# Fitting a minibinder to a helical face of ClpS

How do you grip a surface that mixes oil and charge? The site on the bacterial ATP-dependent Clp protease adapter protein ClpS is largely helical, with methionine, valine and alanine set among acidic and basic side chains. A binder has to cover the nonpolar parts while leaving the charges either a partner or access to water.

Target sequence: MGAPDQDNGFTGQSGVGTRTAPSTRLRLTPPSLWKVILHNDDFTTRDFVVQILTSVFRKPEAEAVRIMMDVHRKGTGVAGIYPYDVADTKVAQVRTLAEAREFPLLCTLEPEA

Starting minibinder, 76 residues: SAAEKIVKKFQKSLADIGKKIPKPSQDKEAARDVIDAYFKAESDLKKEVPDKEIAEAAIDATWELGTDFIAENLLQ

Structure prediction before any mutation:
């Protein structure tokens, strides 16, 4: 049994199926796709959120507006879904742009599945 | 009620926005007009509807109307 020693994220770890989550236990491989999540705050402007969504995430403006409205009303919005390295790069790009404008916009990752 | 009046005003704003969507695309302008109308309605509901539960329900309805409009008219 080499699962714990060989777990590079999911193998010796319980698969997602060891929780009440309906899917499999944690696997030998990390999730293939990750959601990039924008979080609401009281200081980041609506226009800036739309600009991030169109520039960093390449959303059409109408979709960017819908996502911005989700962030405002629901507290979070999914800016995009990407392989880990791309998603992590997008988070860093958002952080850099938000910091340049002194906005506290929080951007995080979570597995899609 | 004040909530019903504000929600109906927002619906009329959406109808007016819909009339001016040219083909194939002025979706930037229409999308920005939806933003302006939505946040005006949200602000008015918070200010003019004293029952917070009613205000929140009306804001939710307004949000759904706005996002449905975008999905049906601007993401085509």
């Amino acid at each position: 049994m080499g699962a714990p020693d060989q777990d590079n994220g999911f193998t010796g770890q319980s698969g997602v199926g060891t929780r009440t989550a309906p899917s499999t236990r944690l696997r030998l491989t990390p999730p293939s796709l990750w959601k990039v999540i924008l979080h609401n705050d009281d200081f980041t402007t609506r226009d800036f959120v739309v600009q991030i969504l169109t520039s960093v995430f390449r959303k059409p403006e109408a979709e960017a507006v819908r996502i911005m409205m989700d962030v405002h009303r629901k507290g979070t919005g999914v800016a995009g879904i990407y392989p880990y390295d791309v998603a992590d790069t997008k988070v860093a790009q958002v952080r850099t742009l938000a910091e340049a404008r002194e906005f506290p916009l929080l951007c995080t990752l979570e597995p899609e599945a | 009620s004040a909530a019903e009046k504000i929600v109906k005003k927002f619906q009329k704003s959406l109808a007016d926005i819909g009339k001016k969507i040219p083909k194939p695309s002025q979706d930037k302008e229409a999308a920005r007009d939806v933003i302006d109308a939505y946040f005006k309605a949200e602000s008015d509901l918070k200010k003019e509807v004293p029952d917070k539960e009613i205000a929140e329900a009306a804001i939710d309805a307004t949000w759904e109307l706005g996002t449905d409009f975008i999905a049906e008219n601007l993401l085509q």

Every structure and binding effect described here comes from computation rather than measurement. Each mutant is made from the current lead, the best design so far, and compared with it. Mutations always refer to the binder.

## 1. I70K

Q: Would ordering I70K give me a better predicted binder than the starting design?

A: No, a worse one. A branched hydrocarbon in helix 3 becomes a flexible, charged lysine. Neither design has a reliable modelled position on ClpS, so contacts cannot explain the drop.

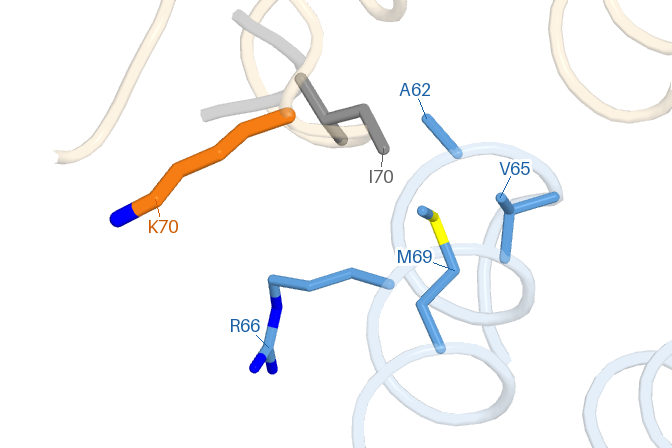
I70K with target Ala62, Val65, Arg66 and Met69; close-ups show the old side chain gray, the new one orange and target residues blue. Dashes in these pictures mark polar contacts in a single prediction; the text goes by what most predictions agree on, which may be fewer bonds.

## 2. F39E+W63K

Q: How does F39E+W63K compare with the current lead in predicted affinity?

A: It falls short. Aromatic rings in helices 2 and 3 both give way to charges. Losing nonpolar surface may hurt, but the docking stays uncertain and neither mutation can be singled out.

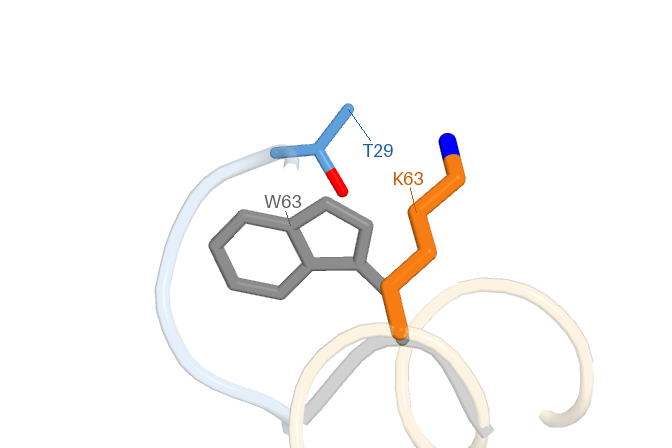
W63K with target Thr29, the old binder laid onto the new pose.

## 3. F39V

Q: For binding to ClpS, is F39V an upgrade or a downgrade?

A: A predicted downgrade. Valine keeps this helix 2 position nonpolar, which suggests that the size or shape of Phe39 matters, though there is no dependable complex to confirm it.

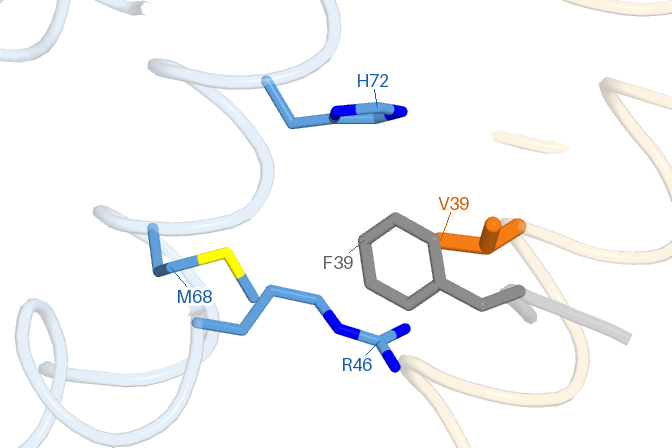
F39V with target Arg46, Met68 and His72.

## 4. E42S

Q: If E42S were the only difference from the current lead, would binding remain the same?

A: No, it is predicted to decrease. Serine shortens a helix 2 side chain and removes its negative charge. With the binder's placement unsettled, the cause remains open.

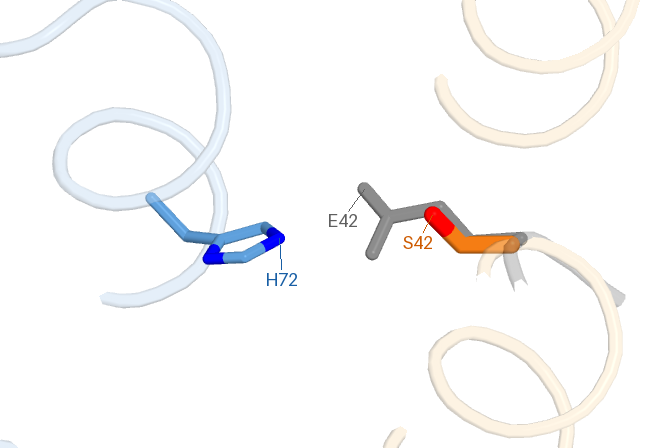
E42S with target His72.

## 5. E56Q

Q: Does E56Q leave predicted binding better or worse?

A: Worse. Glutamine keeps roughly the shape of Glu56 in helix 3 but is neutral. Charge may therefore count here, although neither model is firm enough to identify a partner.

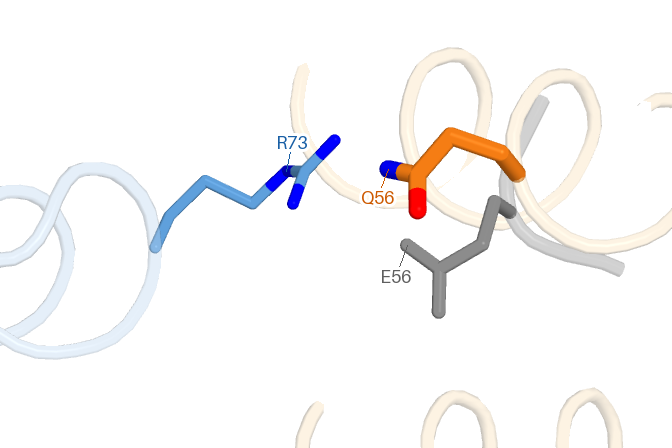
E56Q with target Arg73.

## 6. F39L+W63L

Q: Could you check whether F39L+W63L gives ClpS a stronger partner?

A: It gives a weaker one, by prediction. Leucines keep both positions hydrophobic but lack flat rings. The docking is again unresolved, and the two effects cannot be separated. The starting design remains the current lead.

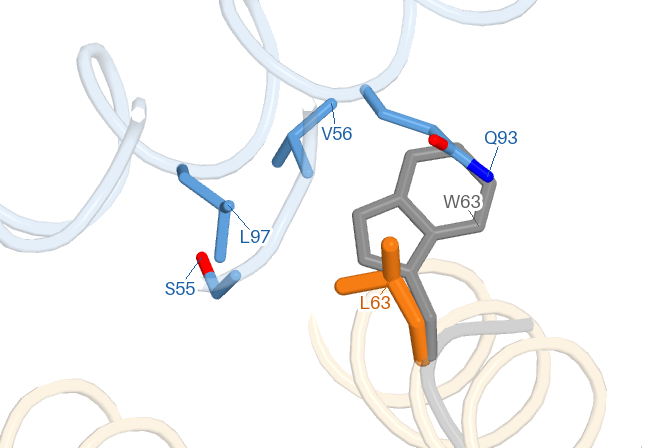
W63L with target Ser55, Val56, Gln93 and Leu97, the old binder laid onto the new pose.

## 7. W63Y

Q: Would W63Y give me a better binder than I have now?

A: Yes, a far better one in the prediction. The binder now settles into a defined position, with Tyr63 of helix 3 lying against target Met69, Asp70, Arg73 and Lys74 and hydrogen bonding to Asp70.

Tyrosine probably suits this mixed patch because its ring can cover methionine and the hydrocarbon stems of basic residues while its hydroxyl meets the acid. Tryptophan is bulkier and holds its donor elsewhere, and leucine and lysine offer no ring. W63Y is carried forward.

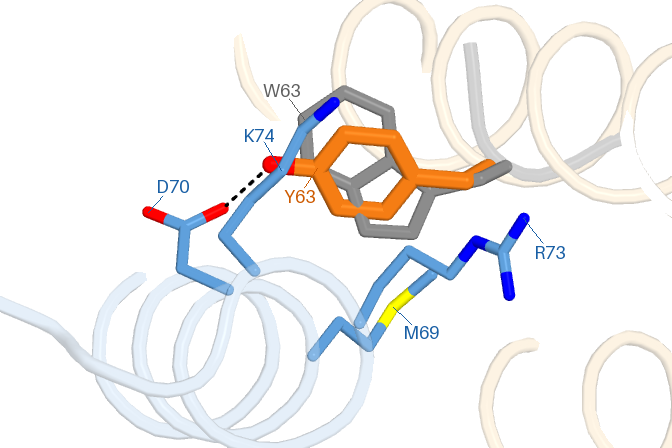
W63Y with target Met69, Asp70, Arg73 and Lys74.

## 8. R32H+I35A

Q: How does the computed affinity of R32H+I35A compare with that of the current lead?

A: It outperforms the lead by a wide margin. In helix 2, Arg32 only grazes target Glu61, whereas His32 hydrogen bonds to it and rests against target Val65. Ile35 contacts target Val65 and Met68, while the smaller Ala35 meets Met69 instead. Elsewhere, binder Glu42 loses its packing with target His72, as does binder Leu74 with target Ala62.

Shorter side chains may let helix 2 sit more comfortably, but the credit belongs to the pair. Both are kept.

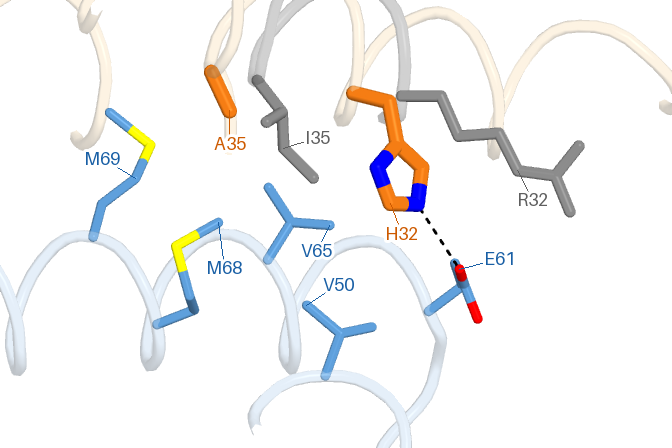
R32H+I35A with target Val50, Glu61, Val65, Met68 and Met69.

## 9. L75W

Q: Is L75W an upgrade or a downgrade?

A: Neither; a sideways move in predicted binding. Leu75, in the binder's terminal loop, touches target Ala62 and Glu63, while Trp75 touches Glu63 and Arg66. The larger ring seems merely to trade one contact for another, and Leu75 stays.

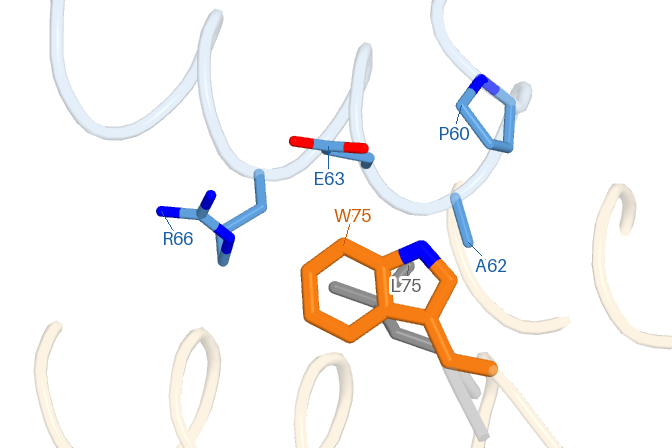
L75W with target Pro60, Ala62, Glu63 and Arg66.

## 10. D27A

Q: With D27A as the only difference, would binding remain the same?

A: No, it is expected to increase. Asp27 in helix 2 has no lasting contact with ClpS, and Ala27 only brushes target Ala62. Farther along, binder Glu42 regains its packing against target His72.

Direct contact explains little here. Alanine may steady the helix, or removing an acid may ease repulsion from target Glu61 and Glu63. D27A joins the current lead.

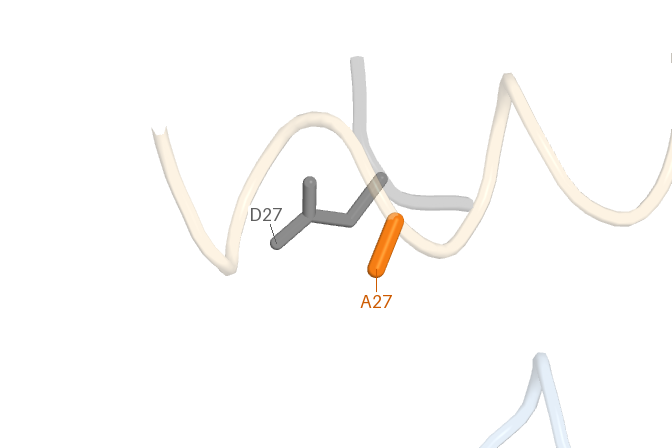
D27A, with no target residue close enough to be drawn.

## 11. L75K

Q: Does L75K leave the design binding better or worse?

A: Neither; modelled binding looks about equal. Lys75 gives up leucine's hold on target Ala62 and Glu63, and binder Glu42 no longer packs against target His72. Meanwhile, binder Gln76 meets target Pro60 and hydrogen bonds to the backbone of Glu61 and Ala62. Gains and losses plausibly cancel, and the lead is unchanged.

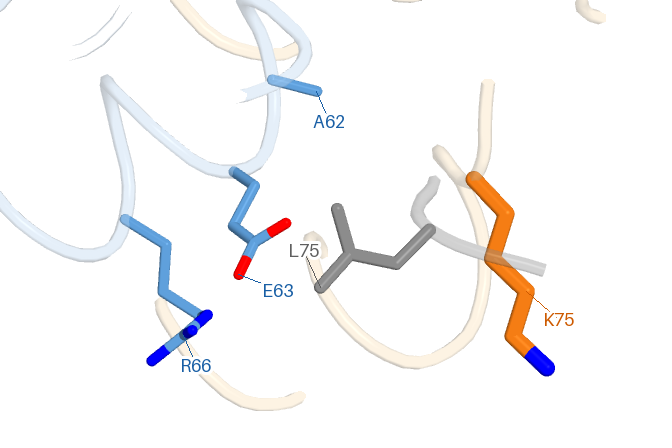
L75K with target Ala62, Glu63 and Arg66.

## 12. E56R

Q: Does E56R give ClpS a stronger partner than the current lead?

A: No, an equivalent one, as predicted. Glu56 forms a salt bridge with target Arg73 and also hydrogen bonds to it through the binder's backbone. Arg56 hardly reaches that residue. The contacts do not explain why reversing the charge costs so little, especially since neutralizing it hurts the starting design. Glu56 stays.

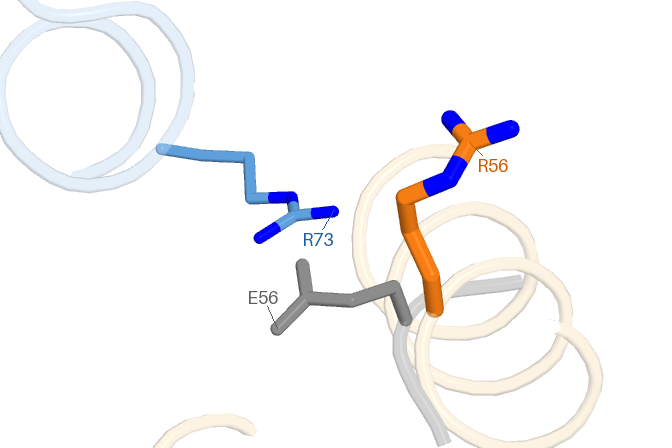
E56R with target Arg73.

## 13. A31V+H32L

Q: Would ordering A31V+H32L get me a better binder?

A: No, the prediction is far worse. In helix 2, Val31 keeps alanine's contacts with target Ala62 and Val65, but Leu32 loses the hydrogen bond to target Glu61 and only skims Glu61 and Val65. Binder Ala35 and Thr67 also lose their packing against target Met69.

Leucine has no donor in its side chain, and valine's bulk may push the helix outward. Either or both could be responsible, and neither is kept.

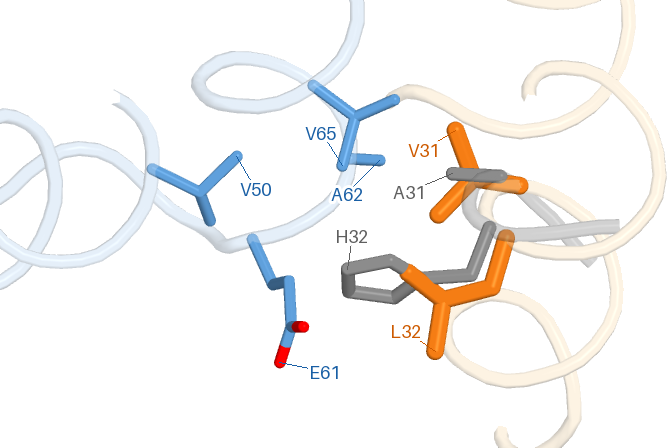
A31V+H32L with target Val50, Glu61, Ala62 and Val65.

## 14. E42S

Q: Made in the current lead, how does E42S compare in predicted affinity?

A: It matches the lead closely. Glu42 leans on target His72 and hydrogen bonds to it, while Ser42 makes no consistent contact. That interaction appears dispensable here, although the same mutation sets back the starting design, so its effect depends on the surrounding sequence. Glu42 is retained.

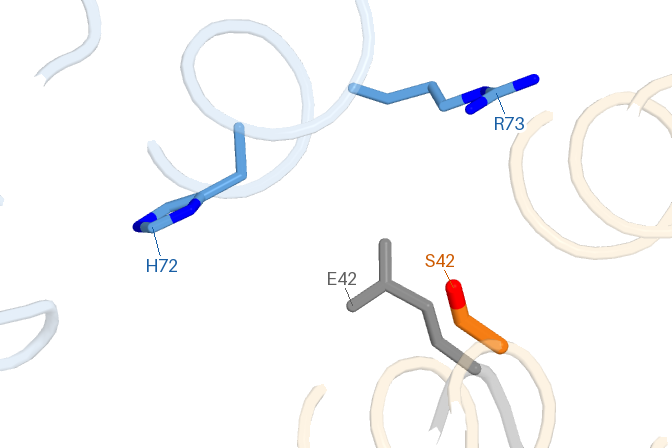
E42S with target His72 and Arg73.

## 15. A71E

Q: For binding, is A71E a step up or a step down?

A: Neither; the computed result is level. Ala71 in helix 3 scarcely meets target Arg66, whereas Glu71 lies against it and forms a salt bridge. Binder Glu42 loses its packing with target His72. An exposed ion pair may only just repay the cost of displacing water. Ala71 stays.

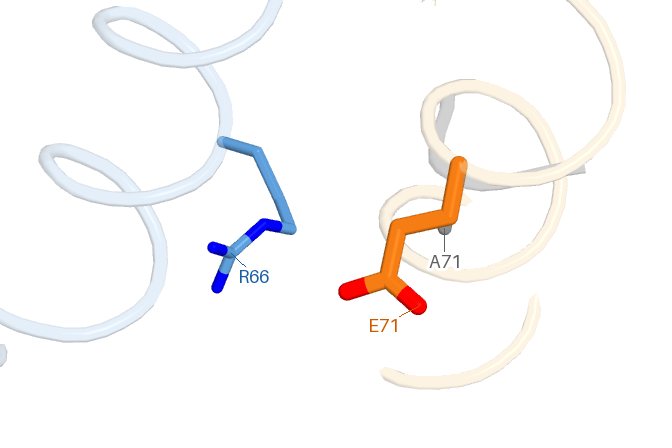
A71E with target Arg66.

## 16. Y38F

Q: If Y38F were the only change, would binding remain the same?

A: Yes, it is predicted to stay about the same. Both rings, projecting from helix 2, cover target Met69, and Phe38 also reaches target His72. The hydroxyl appears to matter little, and the lead keeps Tyr38.

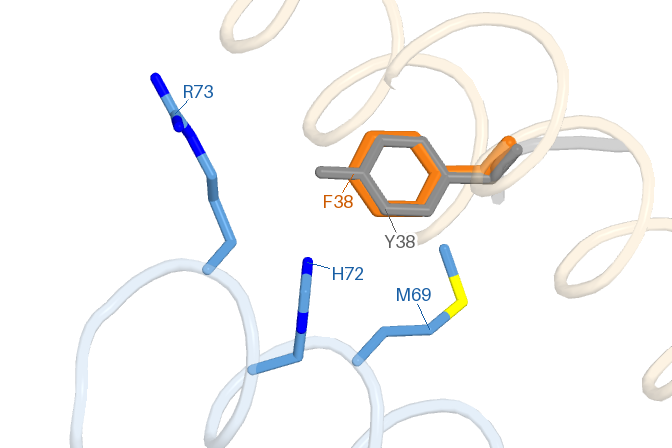
Y38F with target Met69, His72 and Arg73.

## What ClpS wants from a binder

The best design overall is mutant 10, which carries D27A+R32H+I35A+W63Y. It has a confidently modelled interface and is predicted to bind far better than the start.

Final sequence: SAAEKIVKKFQKSLADIGKKIPKPSQAKEAAHDVADAYFKAESDLKKEVPDKEIAEAAIDATYELGTDFIAENLLQ

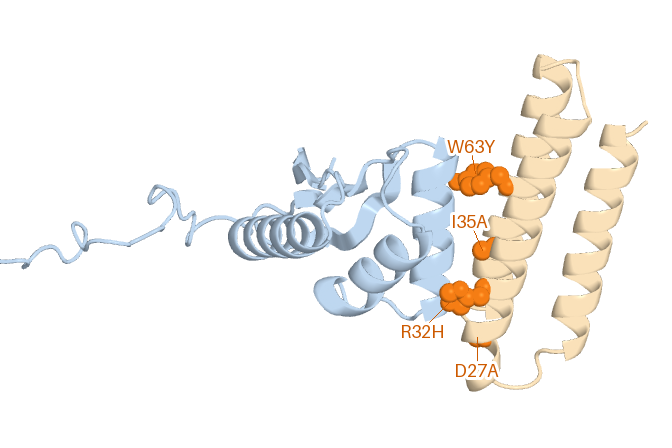
The whole final complex, with the target pale blue, the binder pale orange and side chains that differ from the start as orange spheres.

The predictions favor a tyrosine at binder position 63, with its ring against target Met69 and a hydrogen bond to target Asp70. In helix 2, they favor small Ala31 and Ala35 around a His32 that hydrogen bonds to target Glu61, though that evidence comes from paired mutations. Alanine is also preferred to aspartate at position 27.

Around this core, binder Phe39 lies against target Arg46, Met68 and His72, and binder Ile70 against target Ala62 and Arg66. Results in the uncertainly docked starting design argue for keeping the first aromatic and the second nonpolar. Binder Ile59 and Asp60 meet target Arg73 through packing and a salt bridge respectively, but neither is varied.

In the improved designs, positions 38, 42, 56, 71 and 75 tolerate the replacements tried, and gaining or losing a salt bridge makes little computed difference. The predictions weigh against tryptophan at 63, a small side chain at 39, lysine at 70, and the bulkier helix 2 pairings of Arg32 with Ile35 or Val31 with Leu32.